Point mutations in a minibinder against a Bacillaceae DUF5634 family protein

Target, a DUF5634 family protein from Bacillaceae: MEYGTREEIMNTLQQSFHSLMDTYKLEDIGLFEEQGPNGEYYIGYTINQNGGTYMLHQTYKTNHEGQFGLINKEWTIETDEPNFDDKKGYGSIEEAFQQLH

Starting minibinder, 77 residues: MSVEYTVRLAVIFSPGSDRVRVDFHVRRTVDGVTTELRITQDVPVEDPEELRDDEYRLLLIQRLLEQADELYEELRR

Structure prediction before any mutation:
């Protein structure tokens, strides 16, 4: 799928909640969206693990009809922890989750 | 002079809980100086078993995304 609605993207992400929680033994899981400059949106998961909160997301852009499309397939890991830089360039959600171990 | 805005929405579903955690984090950066507003809410759910239902979660998310859009538009004024 090249483009989709915001709702379609969120629904797709939530369909994996149970599998992700079981596979990676997550404490909690949810959804994440950040609206940034230049029409960019960062969309993905919010998770709680070992007392920390992490955001795992991909970058989307809207077209002039308001539909969302991925810029690339890379995942980024973000946290609010001090001195923790964003980790980018994961080629799959599985690779990103494995970095949280 | 540069002015940048971000609006972050994070929603966490805890199965079996009677609450959904909702976090709005708003940032406004002017020439490298950032002002932040963070609103964290625990939203009560009348029937906690509904948090296991995909359709219910989508309705909650749609409502929260509308709030995030409103915040973003207000910041841009």
């Amino acid at each position: 799928m090249e483009y989709g609605t915001r709702e379609e993207i969120m629904n797709t992400l939530q369909q994996s909640f149970h599998s992700l929680m079981d596979t990676y033994k997550l404490e909690d899981i949810g959804l994440f969206e950040e609206q940034g400059p230049n029409g960019e949106y960062y969309i993905g998961y919010t998770i709680n693990q070992n007392g920390g909160t992490y955001m795992l997301h991909q970058t989307y852009k809207t077209n002039h009809e308001g539909q969302f499309g991925l810029i690339n397939k890379e995942w980024t890991i973000e946290t609010d922890e001090p001195n923790f830089d964003d980790k980018k360039g994961y080629g799959s959600i599985e690779e990103a989750f494995q970095q949280l171990h | 002079m540069s002015v940048e805005y971000t609006v972050r929405l994070a929603v966490i579903f805890s199965p079996g809980s009677d609450r959904v955690r909702v976090d709005f984090h708003v940032r406004r950066t002017v020439d490298g100086v950032t002002t932040e507003l963070r609103i964290t809410q625990d939203v009560p759910v009348e029937d906690p078993e509904e948090l296991r239902d995909d359709e219910y979660r989508l309705l909650l998310i749609q409502r929260l995304l509308e709030q995030a859009d409103e915040l973003y538009e207000e910041l841009r004024r």

The site had two parts. Strand 1 of the binder paired through backbone hydrogen bonds with the target strand running from Ile29 to Gln35. Alongside it, binder helix 2 lay against a helical surface that included target Arg6, Glu7, Met10, Gln14 and Phe17.

All structures and binding effects were computed, not measured, and may be mistaken. Each step made one binder mutation in the working design, the best sequence up to that point.

Step 1. The Leu65 to Arg variant was predicted to bind far more loosely than the working design and was dropped. In helix 2, Leu65 had rested against target Arg6, Met10 and Glu33. The variant could not be placed reliably on the target. Arginine probably spoiled a nonpolar contact while bringing positive charge close to target Arg6.

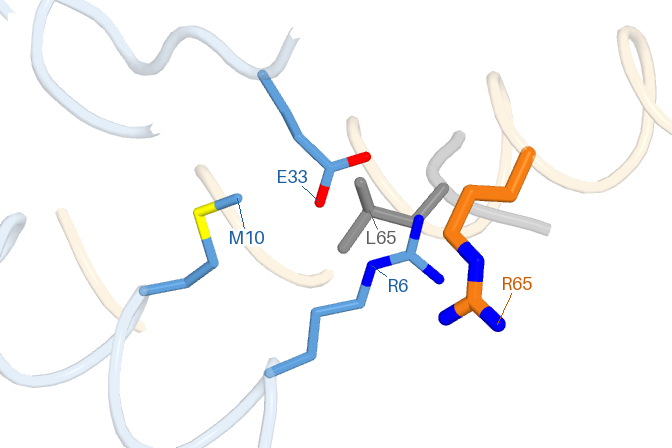
Leu65 to Arg is overlaid on the earlier design's pose, with the old side chain gray, the new one orange and target Arg6, Met10 and Glu33 blue. In every panel, a dashed line is a polar contact in that particular model; a bond that most other predictions lack is treated as absent in the text.

Step 2. With Val11 changed to Leu, the binder was predicted to fall far short of the working design, so valine stayed. This strand 1 residue had shared a backbone hydrogen bond with target Leu31, and the variant gave no dependable complex. Leucine is longer and less inclined to form strands, either of which could have upset the pairing.

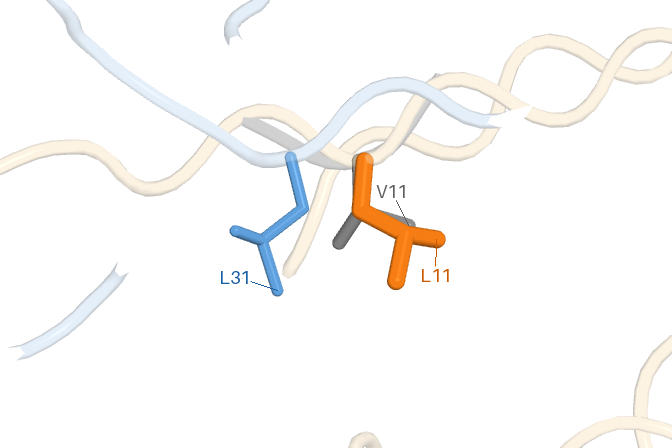
Val11 to Leu is shown with target Leu31.

Step 3. Arg21 to Leu was of interest because it impaired predicted binding, and it was not kept. Neither residue made lasting contact with the target from this position in strand 2, so the contacts did not explain the loss.

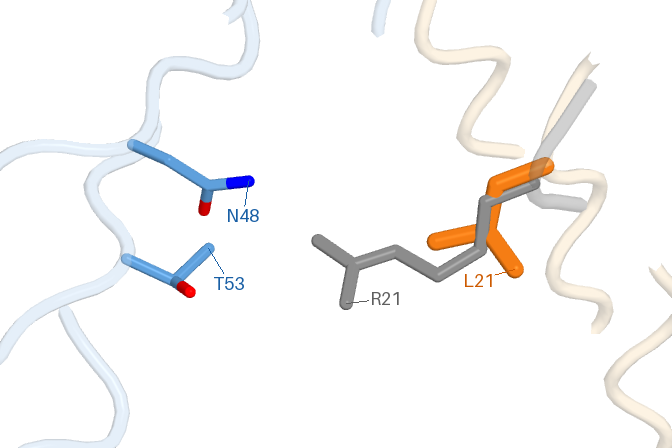
Arg21 to Leu is shown with target Asn48 and Thr53.

Step 4. For Leu9 to Ala, modelled binding was much looser, and the working design stood. The backbone of Leu9, in strand 1, had bonded to that of target Glu33, whereas the variant had no credible bound arrangement. Alanine offers the same backbone groups, which suggested that the side chain helped support the paired strand.

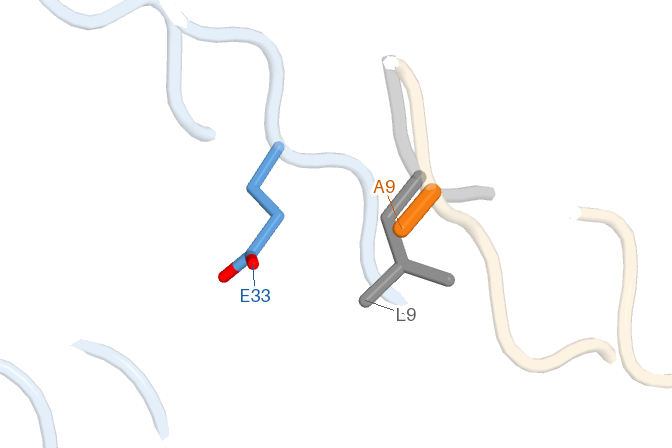
Leu9 to Ala is shown with target Glu33.

Step 5. The binder carrying Asp69 to Asn was computed to underperform the working design by a wide margin and was set aside. From helix 2, Asp69 had formed a salt bridge with target Arg6 and a hydrogen bond with target Gln35, despite the like charge of target Glu33 nearby. Asparagine held no steady contact, and packing elsewhere against target Asp28, Gln14 and Met10 disappeared. The two side chains are similar in size, so the charge probably anchored this end of the helix.

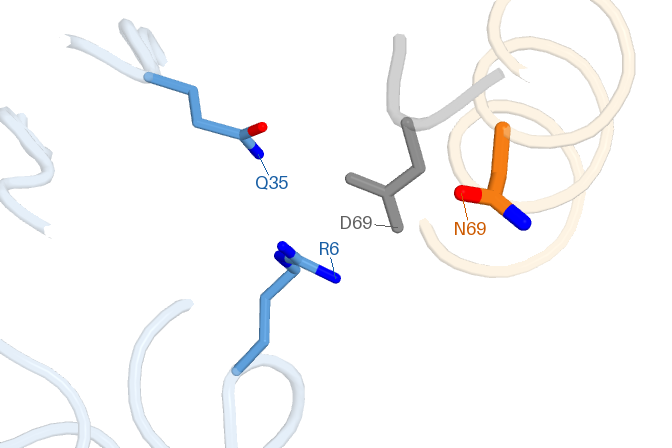
Asp69 to Asn is shown with target Arg6 and Gln35.

Step 6. Val11 to Phe merited attention because it was predicted to weaken binding severely, and it was discarded. With no trustworthy complex, the backbone bond to target Leu31 could not be assessed. Together with the leucine variant, this implied little room for anything larger than valine.

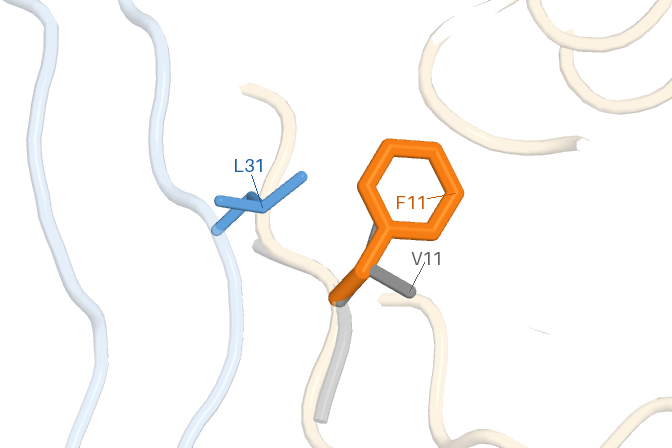
Val11 to Phe is shown with target Leu31.

Step 7. The Leu65 to Glu variant was expected to bind far more loosely, so leucine remained. The packing against target Arg6, Met10 and Glu33 gave way to an uncertain placement of the whole binder. Charges of both signs had now fared poorly here, pointing to a need for hydrophobic packing.

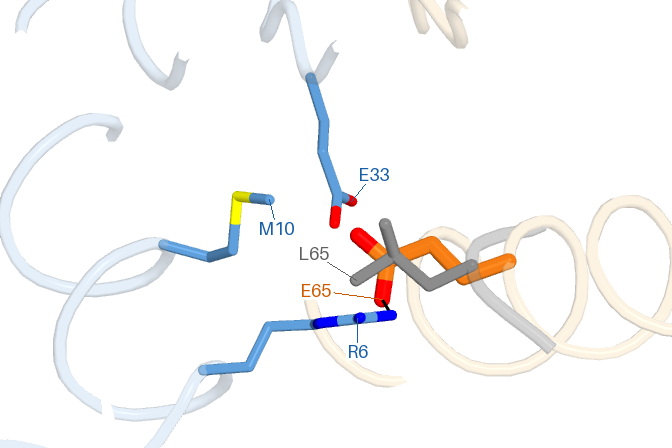
Leu65 to Glu is shown with target Arg6, Met10 and Glu33.

Step 8. With Leu9 changed to Ile, the binder trailed far behind the working design in predicted binding and was dropped. The backbone bond to target Glu33 survived, but binder Asp54, Leu65 and Asp69 lost contacts with target Gln14, Glu33 and Gln35, respectively. Moving the side chain's branch point may have shifted helix 2 relative to the strand.

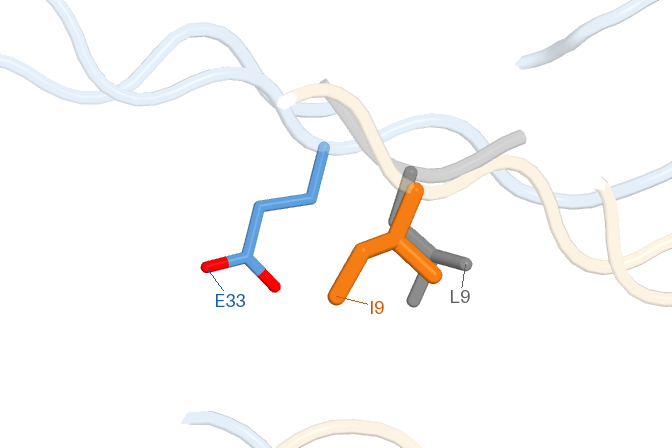
Leu9 to Ile is shown with target Glu33.

Step 9. Gln62 to Leu was of interest because it improved predicted binding, and it entered the working design. In helix 2, glutamine had both hydrogen-bonded to target Glu7 and leaned against it. Leucine kept only the packing, and binder Ser14 lost its hydrogen bond to target Asp28. Nonpolar contact with the carbon stem of target Glu7, perhaps aided by leucine's preference for helices, apparently outweighed both bonds.

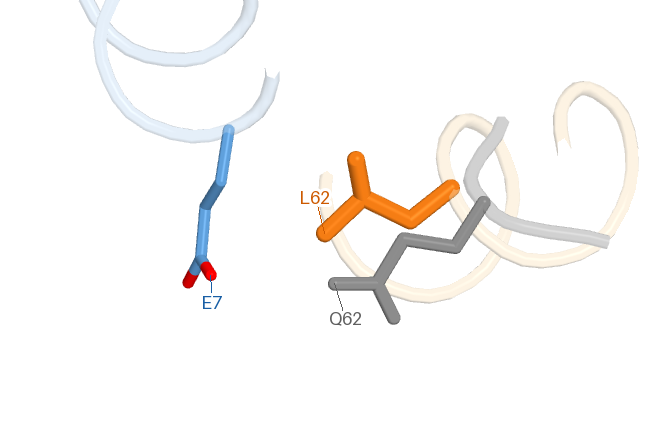
Gln62 to Leu is shown with target Glu7.

Step 10. For Arg57 to Leu, computed binding was looser than in the updated working design, and arginine was retained. Arg57 had reached from helix 2 to hydrogen-bond with target Gln14. Leucine only grazed target Gln14 and Phe17, and binder Asp69 lost its bond to target Gln35. The position seemed to need reach and a polar tip.

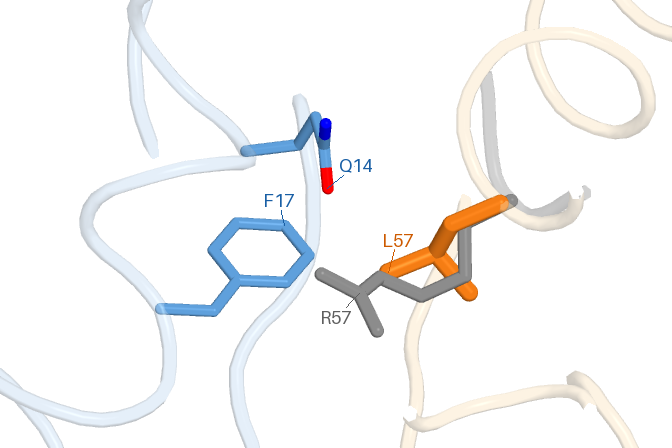
Arg57 to Leu is shown with target Gln14 and Phe17.

Step 11. The binder carrying Leu9 to Thr was predicted to outbind the working design and replaced it. The backbone bond to target Glu33 persisted, while binder Ala10, Arg57 and Leu62 gained packing against target Phe32, Phe17 and Arg6, respectively. Binder Arg38 lost its salt bridge to target Asp80, and binder Ile61 and Leu65 lost contact with target Met10 and Glu33, respectively. Threonine may have let the interface settle differently. Neither small size nor branching alone explained this, since alanine and isoleucine had fared poorly, albeit before Leu62 was introduced.

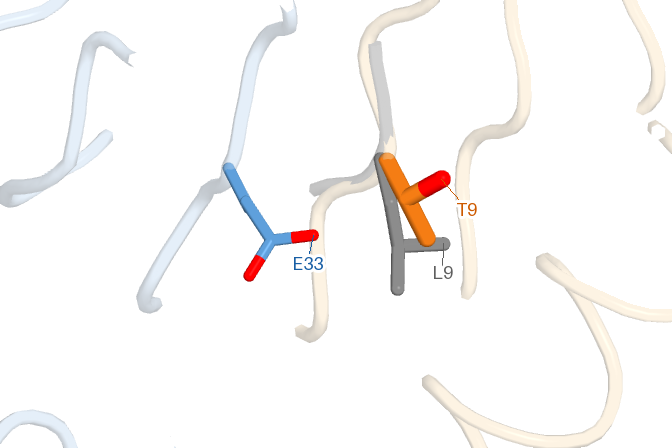
Leu9 to Thr is shown with target Glu33.

Step 12. Leu62 to Val merited attention because it left predicted binding about the same, and leucine stayed. Leucine had touched target Arg6 and Glu7, whereas valine held only the latter. A smaller hydrophobic side chain appeared to suffice.

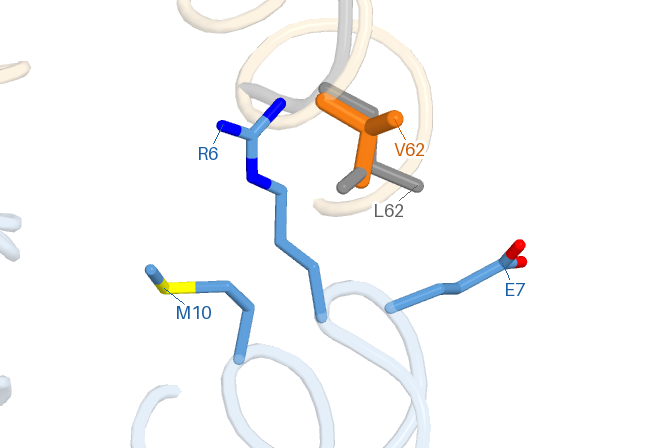
Leu62 to Val is shown with target Arg6, Glu7 and Met10.

Step 13. The Leu62 to Lys variant was modelled as binding much more loosely and was discarded. Lysine might in principle have paired with target Glu7, but no reliable complex emerged. Leucine's other neighbour had been target Arg6, so charge repulsion and lost nonpolar packing were plausible causes.

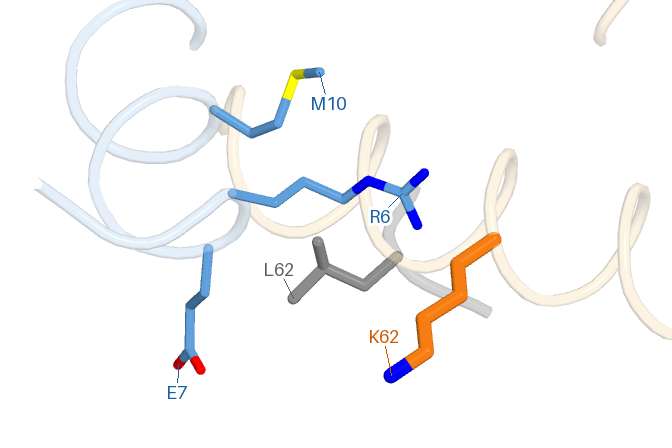
Leu62 to Lys is overlaid on the earlier design's pose, with target Arg6, Glu7 and Met10.

Step 14. With Leu65 changed to Gly, the binder was predicted to fall far below the working design and was set aside. Glycine kept neither of leucine's contacts with target Arg6 and Met10. Binder Ile61 gained contact with target Gln14, but binder Ala10 parted from target Phe32 and binder Leu62 from target Arg6. Lost hydrophobic packing was again the likely cause, perhaps compounded by a more flexible helix.

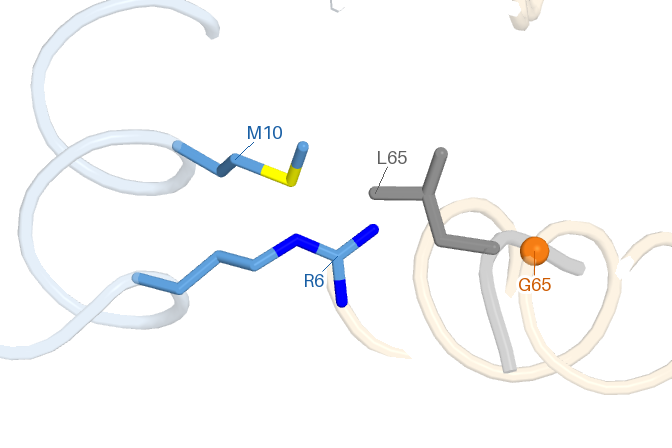
Leu65 to Gly is shown with target Arg6 and Met10.

Step 15. Phe13 to Trp was of interest because it weakened computed binding, and it was not kept. Both rings lay against target Phe17, and strand 1 kept its backbone bond to target Ile29. Contacts with target Asp80, Gln14 and Gln35 even appeared elsewhere. The contacts therefore did not account for the decline, though the larger ring may have fitted less comfortably.

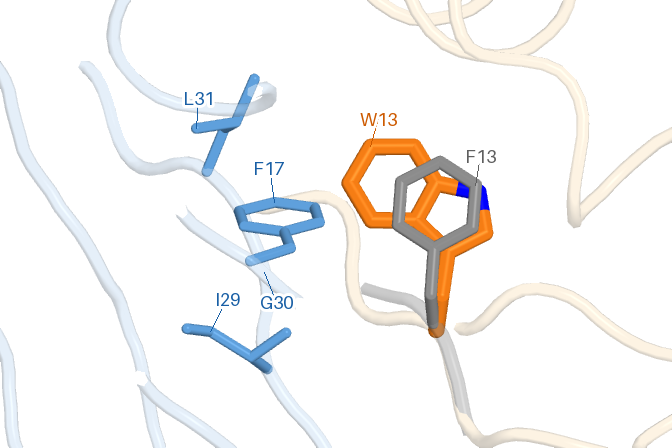
Phe13 to Trp is shown with target Phe17, Ile29, Gly30 and Leu31.

Step 16. For Ile61 to Thr, predicted binding was looser, so isoleucine remained. Both residues met target Leu31 from helix 2. Elsewhere, contacts formed with target Asp80, Gln14 and Glu7, while binder Ala10 and Arg57 lost their packing against target Phe32 and Phe17, respectively. The smaller, polar threonine was probably a poorer partner for the target's leucine.

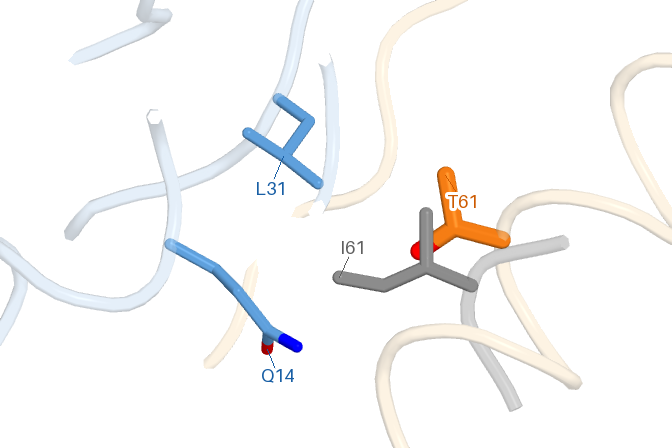
Ile61 to Thr is shown with target Gln14 and Leu31.

Step 17. The binder carrying Ile12 to Tyr was expected to underperform the working design and was dropped. In strand 1, isoleucine had rested on target Asp28 and Thr46. Tyrosine hydrogen-bonded to target Thr46 and lay along target Thr46, Ile47 and Asn48. These additions may not have repaid the loss of a compact, strand-favoring residue against target Asp28.

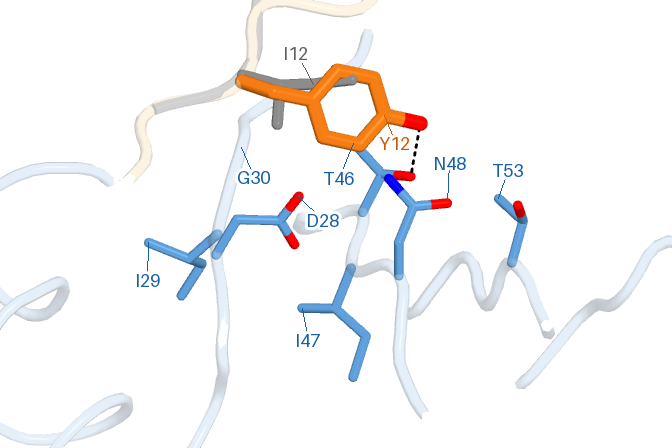
Ile12 to Tyr is shown with target residues including Asp28, Thr46, Ile47 and Asn48.

Step 18. Tyr5 to Glu merited attention because it strengthened predicted binding, and it was adopted. Tyrosine, early in strand 1, had made no lasting target contact, and glutamate only brushed target Gln35, Gly36 and Pro37. Such marginal contacts did not explain the gain.

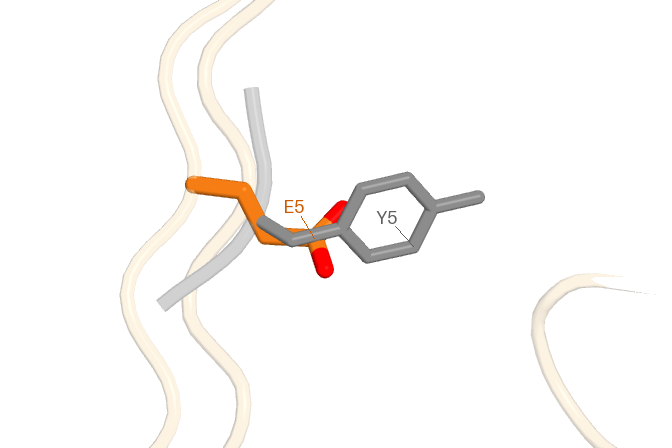
Tyr5 to Glu is shown with no target residue near enough to be drawn.

The best design combined Gln62 to Leu, Leu9 to Thr and Tyr5 to Glu. It was predicted to bind far better than the starting design, with a confidently modelled interface.

Final minibinder: MSVEETVRTAVIFSPGSDRVRVDFHVRRTVDGVTTELRITQDVPVEDPEELRDDEYRLLLILRLLEQADELYEELRR

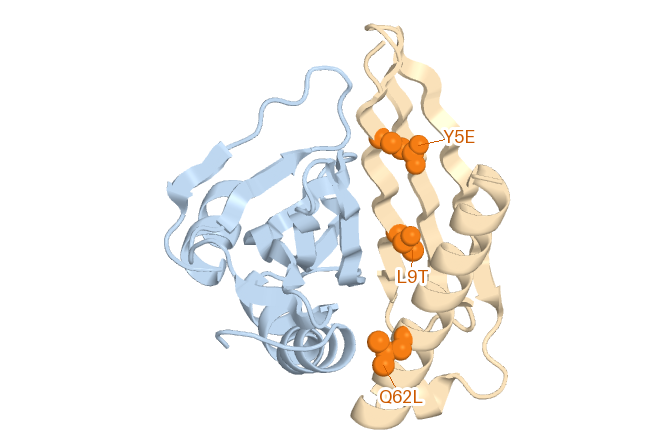
The final complex is shown with the target pale blue, the binder pale orange and the side chains that differ from the start as orange spheres.

Overall, the predictions favored a binder strand whose positions 7, 9, 11 and 13 paired with the target backbone, with binder Arg8 forming salt bridges to target Glu34, Glu78 and Asp80. Along that strand they preferred Val11, Ile12 and Phe13 to the longer or bulkier replacements tried, even those that added contacts. They also preferred threonine at position 9 and glutamate at position 5, for less evident reasons.

On binder helix 2, the predictions favored a hydrophobic middle: Ile61 against target Leu31, leucine or valine at 62 against target Glu7, and Leu65 against target Arg6 and Met10. Polar anchors flanked it, with binder Arg57 bonding to target Gln14 and binder Asp69 pairing with target Arg6. They argued against lysine at 62, either charge or glycine at 65, threonine at 61, and the neutral replacements tried at the two anchors.